# Antibody substitutions against UPF0102 protein DCF87_07075

The target is UPF0102 protein DCF87_07075 from Verrucomicrobiota.

Target sequence: MNGGKLFLSFLNYCRAFLAELFFGKDLSTNDLRGKFGEKLAKRFLRKKGYSFLEKNWRCQKNRRLEIDLIFKDGEILVFVEVRSRSSKSLVSGYDSINRKKLNILKRAFNSYLRANSRQFPNYRFDIVEIDLPSEKYLKPSIYHHENIAIF

Starting antibody Fv, numbered sequentially along each chain: VH: QVQLVQSGAEVKKPGASVKVSCKASGYTFTVYNIHWVRQAPGQGLEWMGTINPYDGDTNYAQKFQGRVSMTRDTSTSTVYMELSSLRYEDTAVYYCARDLDTLLTLLLGDDFSTLAYWGQGTLVTVSS VL: QSVLTQPASVSGSPGQSITISCTGTSSDVRGFNFVSWYQQHPGKAPKLMIYEADDRASGVSSRFSGSKSGNTASLTISGLQAEDEADYYCFSTLSRNNSVFGGGTKLTVL

Predicted starting complex, target first:
């Protein structure tokens, strides 16, 4: 880890960027963290070679049914839930998602698939968990949990 | 609204130097890298280098190493590109351009750049 | 040395779809995840159209789309219109000190 000047400059740079993205809105720190985490996850998955399809999809008839990111890994449709964490120690991706949330996600994925069934015979659910930069850790930690059992 | 406004056209003799300015507005100046790109008459686009306005760090294309200097003044939200030892083939329009997502690039350790916003261009003519 | 190769020119009629290719060497495949495309009308600054291979820039018509396969990126313009007549450039960063534009493609709308 480089000297204190570089570390403090990087943290201030991160704060300035977050303020630029979400300036002027009545948003909590969690909302800003969530939106920045989604941008990080999207670019991370693109770096892995996934093809982006859509973000922030919501069922029109039931707005609780939402999907953070939708990608393709080759011919496989990938539903992605993005989560921000304050912990550096993660055991399992779906240990951080309660059963009620998983049921809502499953309903959202099935709603999407019904509208698009002929296009996507193969699909999976992934979780991307992100620890955002802090005074102690200059780079985000990103944990990609592939093929979470939900179907 | 993001704006990049560049200094006016210049005529220089071979062997001289030119310094082009690019004043930024409509966003937080120090958060996004600024790139310089040139285009000779009738030719394509050529990337020259980039500056991080937060700390002044620069990366120059090998072709221009030793002749180009990029600086910034955070108090005026202005970047500068200086090209020395001018030759006739340096006659071109010089553009500044702002990166799309510098922080994401830095945080992920990527080298990739996207030139999202462009200045109007500055014609530099090198002639006797 | 790596060079991004584009056709010098392409043409199409109003309402047609056209595709402009941008091909690197096999050693430059990583850069093709993050190719961007720029439109330039005569006498004007370039305008960002597509970034990260297939993401449309804000305010750009849905008639413009991007894709990639291996070391080739493609820009597709559907429903061709007269105002689409311009020069088009691909761009990629190959290393920290080595960002490169393609040679450019002149699109003519007949």
């Amino acid at each position: 880890m480089n000297g204190g000047k570089l570390f403090l400059s990087f943290l201030n740079y991160c704060r300035a960027f977050l303020a630029e993205l979400f300036f002027g809105k009545d948003l909590s720190t969690n909302d800003l963290r969530g939106k920045f985490g989604e941008k990080l996850a999207k670019r991370f998955l693109r770096k892995k070679g996934y093809s982006f399809l859509e973000k922030n999809w919501r069922c029109q008839k039931n707005r609780r049914l939402e999907i953070d990111l939708i990608f393709k890994d080759g011919e496989i449709l990938v539903f992605v839930e993005v989560r921000s964490r304050s912990s550096k120690s993660l055991v399992s991706g779906y240990d951080s998602i309660n059963r009620k949330k998983l049921n809502i996600l499953k309903r959202a994925f099935n709603s999407y698939l019904r509208a698009n069934s002929r296009q996507f015979p193969n699909y999976r659910f992934d979780i991307v968990e992100i620890d955002l930069p802090s005074e102690k850790y200059l780079k985000p930690s990103i944990y990609h949990h592939e093929n979470i059992a939900i179907f | 609204q993001v704006q990049l406004v560049q200094s006016g056209a210049e005529v220089k003799k071979p062997g001289a130097s030119v310094k082009v300015s690019c004043k930024a507005s409509g966003y937080t100046f120090t958060v996004y890298n600024i790139h310089w790109v040139r285009q000779a008459p009738g030719q394509g686009l050529e990337w020259m280098g980039t500056i991080n306005p937060y700390d002044g760090d620069t990366n120059y294309a090998q072709k221009f190493q030793g002749r180009v200097s990029m600086t910034r003044d955070t108090s005026t939200s202005t970047v500068y590109m200086e090209l020395s030892s001018l030759r006739y083939e340096d006659t071109a329009v010089y553009y500044c351009a702002r990166d799309l997502d510098t922080l994401l690039t830095l945080l992920l350790g990527d080298d990739f750049s996207t030139l999202a916003y462009w200045g109007q261009g500055t014609l530099v003519t090198v002639s006797s | 040395q790596s060079v991004l190769t584009q056709p010098a020119s392409v043409s199409g009629s109003p309402g047609q779809s056209i595709t402009i290719s941008c091909t690197g060497t096999s050693s430059d495949v990583r850069g093709f995840n993050f190719v961007s495309w720029y439109q330039q009308h005569p006498g004007k600054a370039p305008k960002l159209m597509i970034y990260e291979a297939d993401d449309r820039a804000s305010g750009v018509s849905s008639r413009f789309s991007g894709s990639k396969s291996g070391n080739t990126a493609s820009l597709t313009i559907s429903g061709l219109q007269a105002e689409d007549e311009a020069d088009y450039y691909c761009f990629s960063t190959l290393s920290r000190n080595n960002s490169v534009f393609g040679g450019g493609t002149k699109l003519t709308v007949l």

All structures and binding effects here are computed predictions, untested by experiment.

## Mutant 1

True or false: heavy-chain V31A and L103I weaken predicted binding.

Result: True, it weakens. In the starting design, the first template, Val31 hydrogen-bonds through its backbone to target Tyr13 and touches Ala16 and Phe17. Leu103 nestles among target Tyr13, Cys14, Phe17 and Phe36. The mutant cannot be placed reliably, but shortening one side chain and rebranching the other may loosen this hydrophobic fit.

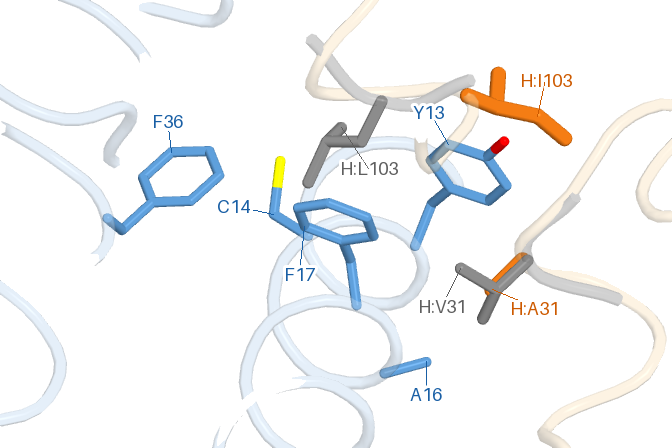
Heavy-chain V31A and L103I overlaid on the template's pose near target Tyr13 and Phe17, with old side chains gray, new ones orange and target residues blue. Only one of the repeated predictions is pictured each time, with dashes for its possible hydrogen bonds; only those that persist from model to model count as bonds in the text.

## Mutant 2

Would heavy-chain L107M and L108K be worth keeping for predicted binding?

Result: No, it declines sharply. Leu107 lies against target Phe10, Phe36 and Pro140, and Leu108 against Leu40 and Arg43. No dependable pose emerges, though lysine plausibly brings unwelcome positive charge near target Arg43 and Lys47.

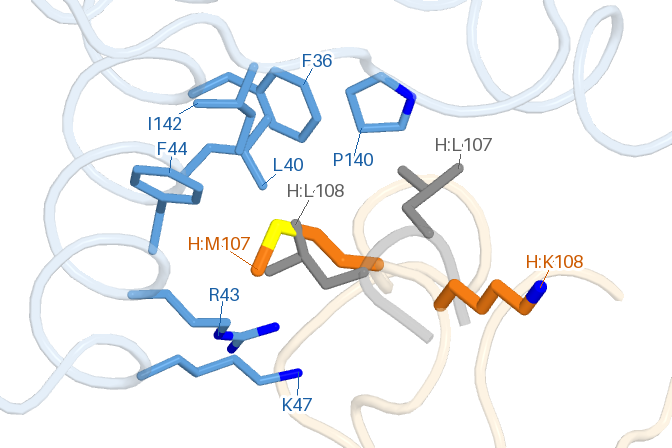
Heavy-chain L107M and L108K near target Phe36, Leu40, Arg43 and Lys47.

## Mutant 3

Do heavy-chain L103A and L104F represent a predicted improvement?

Result: No, a large regression. Both leucines touch target Phe36, and Leu104 also meets Lys39, Leu40 and Arg43. The new pose is uncertain; alanine may leave a cavity while phenylalanine crowds the target helix.

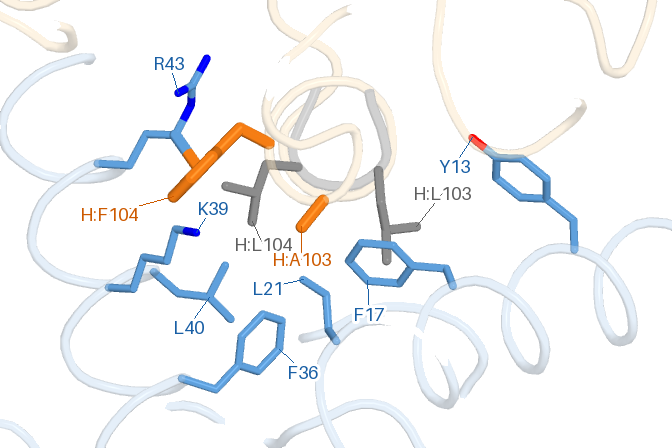
Heavy-chain L103A and L104F near target Phe17, Phe36 and Leu40.

## Mutant 4

With heavy-chain T30V, Y54P and D110Y plus light-chain E52Q, should we expect better binding?

Result: No, expect a steep decline. Thr30 grazes target Tyr13, and Tyr54 rests against it. Asp110 and Glu52 form salt bridges with target Lys47 and Arg46, respectively. Neutralizing these acids is a plausible cost, though the mutant has no reliable pose to inspect.

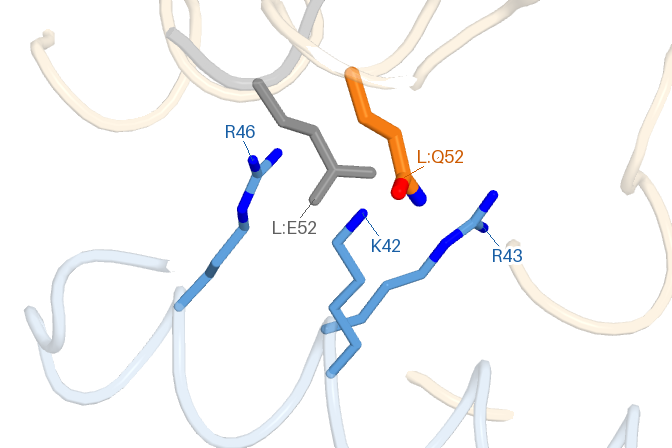
Light-chain E52Q near target Lys42, Arg43 and Arg46.

## Mutant 5

True or false: heavy-chain Y54N and L108D weaken predicted binding.

Result: True, it drops. The substitutions remove a ring from beside target Tyr13 and put a charge where leucine met target Leu40. The new contacts are unresolved, but lost nonpolar surface could explain the drop.

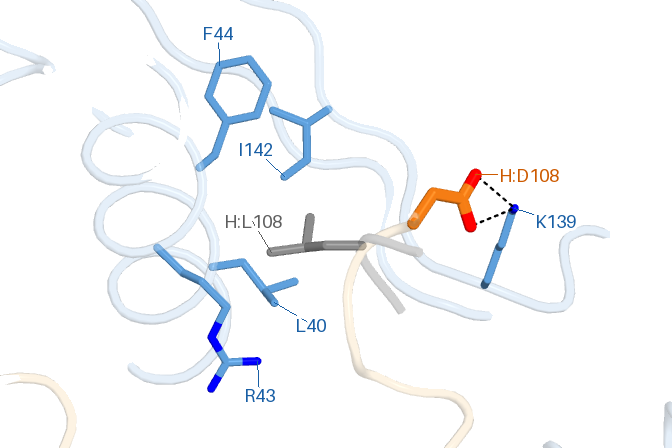
Heavy-chain L108D near target Leu40, Arg43 and Phe44.

## Mutant 6

Would heavy-chain D57N and L108M be worth keeping for predicted binding?

Result: Yes, it improves, and this mutant becomes the template. Flexible Met108 retains leucine's contacts with target Leu40 and Arg43 and its backbone hydrogen bond to Lys47, while also reaching Phe44 and Ile142. Position 57 makes no lasting contact either way. Elsewhere, light-chain Asp55 trades target Arg46 for Lys55. Broader hydrophobic contact may help, but neither substitution is tested alone.

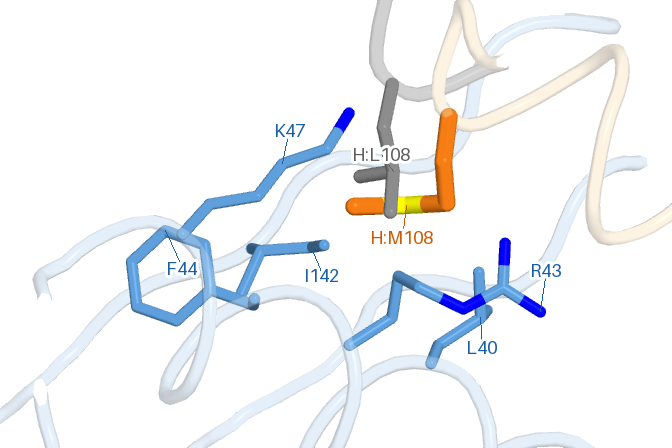
Heavy-chain L108M near target Leu40, Phe44 and Ile142.

## Mutant 7

Do heavy-chain V31W, Y32H, L103V and G109E represent a predicted improvement?

Result: No, a major regression, with no trustworthy pose. Val31 and Leu103 sit against target Phe17, which Tyr32 only brushes, and Gly109 skims target Lys47. Tryptophan may be too bulky here and valine too short.

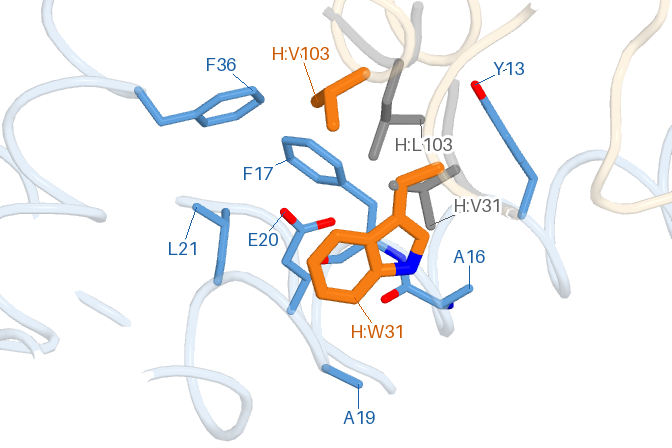
Heavy-chain V31W and L103V overlaid on the template's pose near target Tyr13, Ala16 and Phe17.

## Mutant 8

With heavy-chain D55N plus light-chain E52P, D54P and D55F, should we expect better binding?

Result: No, expect a large decline. Heavy-chain Asp55 hardly reaches target Ser9, but the light-chain acids of CDR-L2 pair with target Lys42, Arg43, Arg46 and Lys55. The mutant's placement is uncertain. It removes those negative charges, and its prolines may distort the loop.

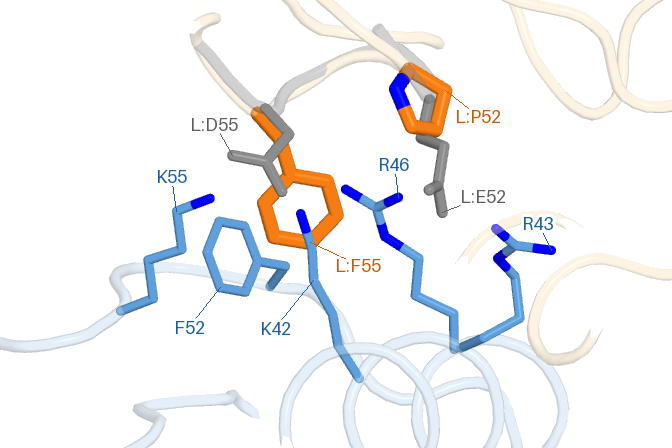
Light-chain E52P and D55F overlaid on the template's pose near target Lys42, Arg43, Arg46 and Lys55.

## Mutant 9

True or false: heavy-chain T102K and light-chain E52S weaken predicted binding.

Result: True, substantially. Thr102 touches target Tyr13, while Glu52 forms salt bridges with target Arg43 and Arg46. No pose is convincing, but adding a positive charge and removing a negative one probably suits this basic surface poorly.

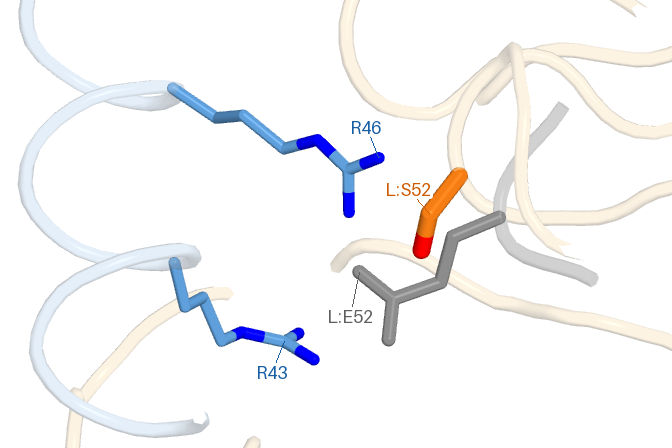
Light-chain E52S near target Arg43 and Arg46.

## Mutant 10

Would heavy-chain L106F and light-chain D55N be worth keeping for predicted binding?

Result: No, it declines. Position 106 switches from target Tyr13 to Phe10. Neutral Asn55 loses aspartate's salt bridges to target Lys42 and Lys55 and only grazes Lys42 and Phe52. Heavy-chain Tyr54 also slips off target Asn12 and Ala16, so the cost may be shared.

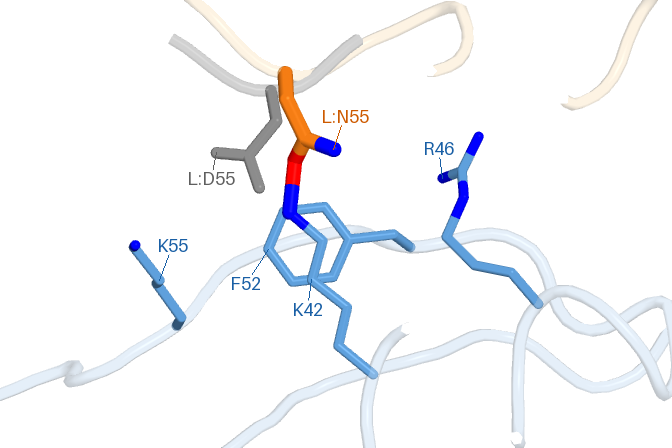
Light-chain D55N near target Lys42, Phe52 and Lys55.

## Mutant 11

Do heavy-chain L104M and L106Q represent a predicted improvement?

Result: No, a regression. Met104 keeps target Phe36 and Lys39 but loses Leu40 and Arg43, and polar Gln106 scarcely meets target Tyr13. Heavy-chain Leu107 also leaves target Phe36. The leucines seem to fill this surface better.

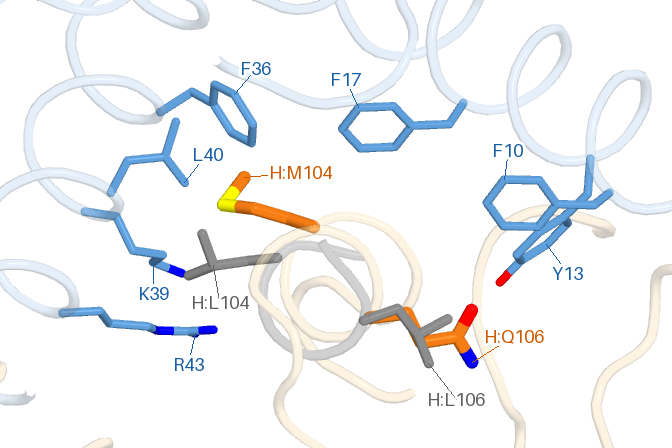
Heavy-chain L104M and L106Q near target Tyr13, Phe36 and Leu40.

## Mutant 12

With heavy-chain Y54Q, L106V and D110W plus light-chain D55F, should we expect better binding?

Result: No, expect a severe decline. Tyr54 and Leu106 flank target Tyr13. Asp110 pairs with target Arg43 and Lys47, and Asp55 with Lys42 and Lys55. The mutant has no secure pose; aromatic rings cannot replace those salt bridges, and Tyr13 may lose cover.

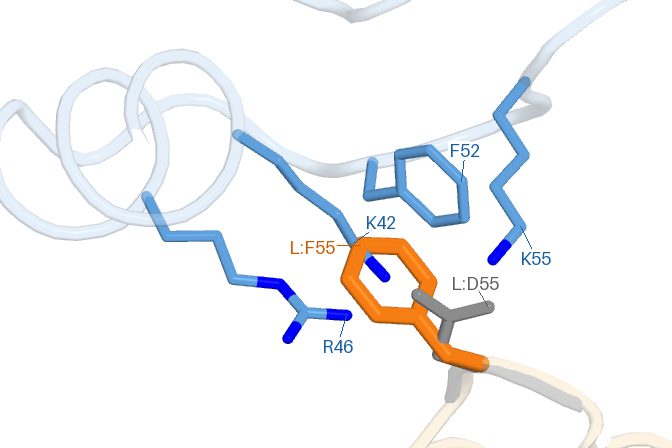
Light-chain D55F overlaid on the template's pose near target Lys42 and Lys55.

## Mutant 13

True or false: heavy-chain T28V and L107I weaken predicted binding.

Result: False, it barely shifts, and the template stays. Val28 still touches target Glu20 but lacks threonine's hydrogen bond. Ile107 keeps target Pro140 and loses Phe36. Heavy-chain Tyr32 gains contact with Glu20, perhaps compensating.

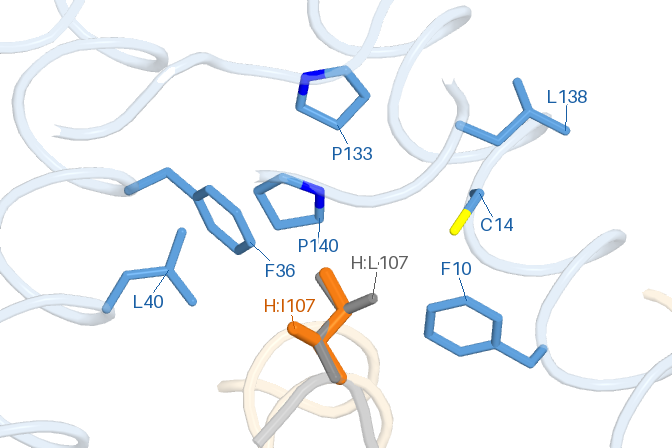
Heavy-chain L107I near target Phe36 and Pro140.

## Mutant 14

Would heavy-chain N33F, D55S, L103I and M108F be worth keeping for predicted binding?

Result: No, it falls steeply. Asn33 and Asp55 make little or no target contact, whereas Leu103 meets target Phe17 and Met108 reaches Phe44. With the pose unresolved, one guess is that isoleucine and rigid phenylalanine misfit these hydrophobic sites.

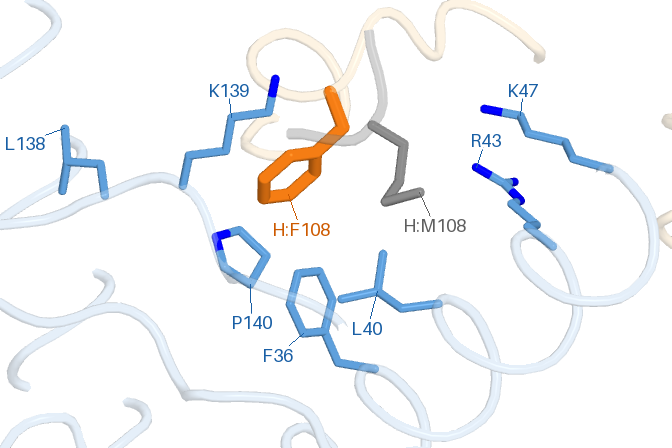
Heavy-chain M108F near target Leu40, Arg43 and Lys47.

## Mutant 15

Do heavy-chain T102L and L103V represent a predicted improvement?

Result: No, a regression. Leu102 only brushes target Tyr13, which threonine rested against. Val103 keeps target Phe17 but loses Tyr13 and Cys14, suggesting that leucine's reach matters. A new salt bridge from heavy-chain Asp101 to target Arg43 apparently cannot compensate.

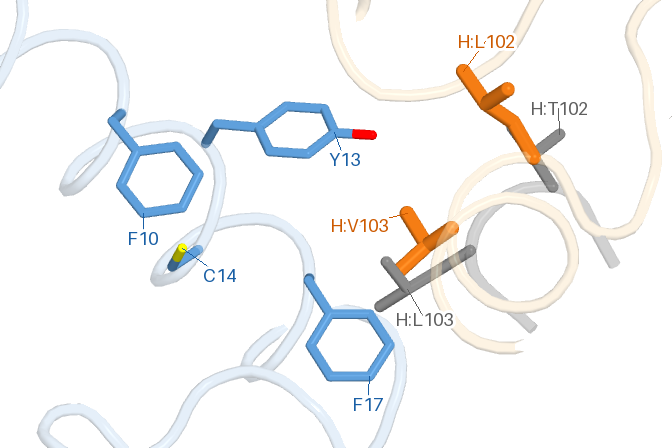
Heavy-chain T102L and L103V near target Tyr13, Cys14 and Phe17.

## Mutant 16

With heavy-chain N52F, D101Q and M108L plus light-chain D54N, should we expect better binding?

Result: Yes, expect a large improvement; this becomes the template. Asn54 exchanges aspartate's salt bridge with target Arg46 for hydrogen bonds to Arg46 and the Phe52 backbone. Restored Leu108 gives up target Phe44 and Ile142 but lies against Lys47, and heavy-chain Leu103 regains target Phe36.

Heavy-chain position 52 goes from grazing target Tyr13 to no lasting contact, and Gln101 loses aspartate's salt bridge to target Lys39. The interface may settle better overall, but the contacts do not fully explain the gain or credit any single substitution.

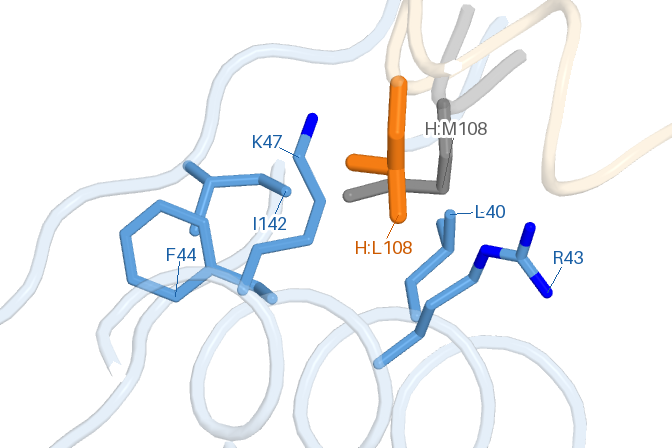
Heavy-chain M108L near target Leu40, Arg43 and Lys47.

## The best design

Mutant 16 carries heavy-chain N52F, D57N and D101Q and light-chain D54N. It is predicted to bind far better than the starting design, with moderate confidence in its modeled interface.

Final sequence: VH: QVQLVQSGAEVKKPGASVKVSCKASGYTFTVYNIHWVRQAPGQGLEWMGTIFPYDGNTNYAQKFQGRVSMTRDTSTSTVYMELSSLRYEDTAVYYCARDLQTLLTLLLGDDFSTLAYWGQGTLVTVSS VL: QSVLTQPASVSGSPGQSITISCTGTSSDVRGFNFVSWYQQHPGKAPKLMIYEANDRASGVSSRFSGSKSGNTASLTISGLQAEDEADYYCFSTLSRNNSVFGGGTKLTVL

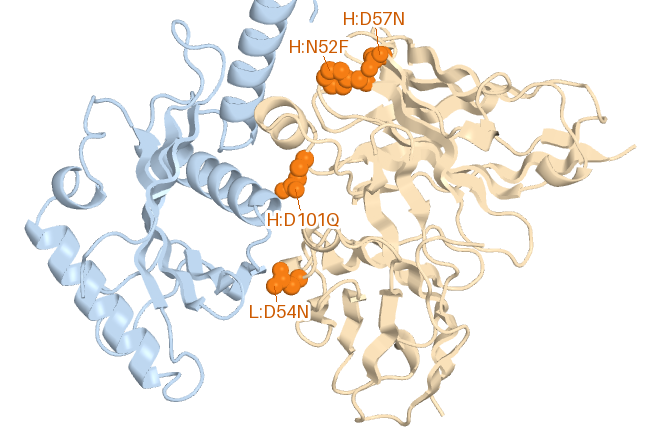
The final complex, with the target pale blue, the binder pale orange and side chains differing from the start as orange spheres.

## What this target wants

The predictions favor a hydrophobic CDR-H3: heavy-chain Leu103, Leu104, Leu107 and Leu108 cover target Cys14, Phe17, Phe36, Leu40 and Pro140. Methionine at 108 and isoleucine at 107 appear tolerated. Heavy-chain Val31, Tyr32 and Tyr54 add nonpolar and aromatic contact around target Tyr13 and Phe17.

They also favor acids at heavy-chain 110 and light-chain 52 and 55, facing target Lys42, Arg43, Arg46 and Lys47. Not every salt bridge seems necessary, since the best design has neutral amides at heavy-chain 101 and light-chain 54.

The predictions argue against shortening or rebranching heavy-chain Leu103, placing a charge or ring at 108, replacing Tyr54 or Leu106, and removing the favored acids. Because every mutant combines substitutions, these preferences remain inferences.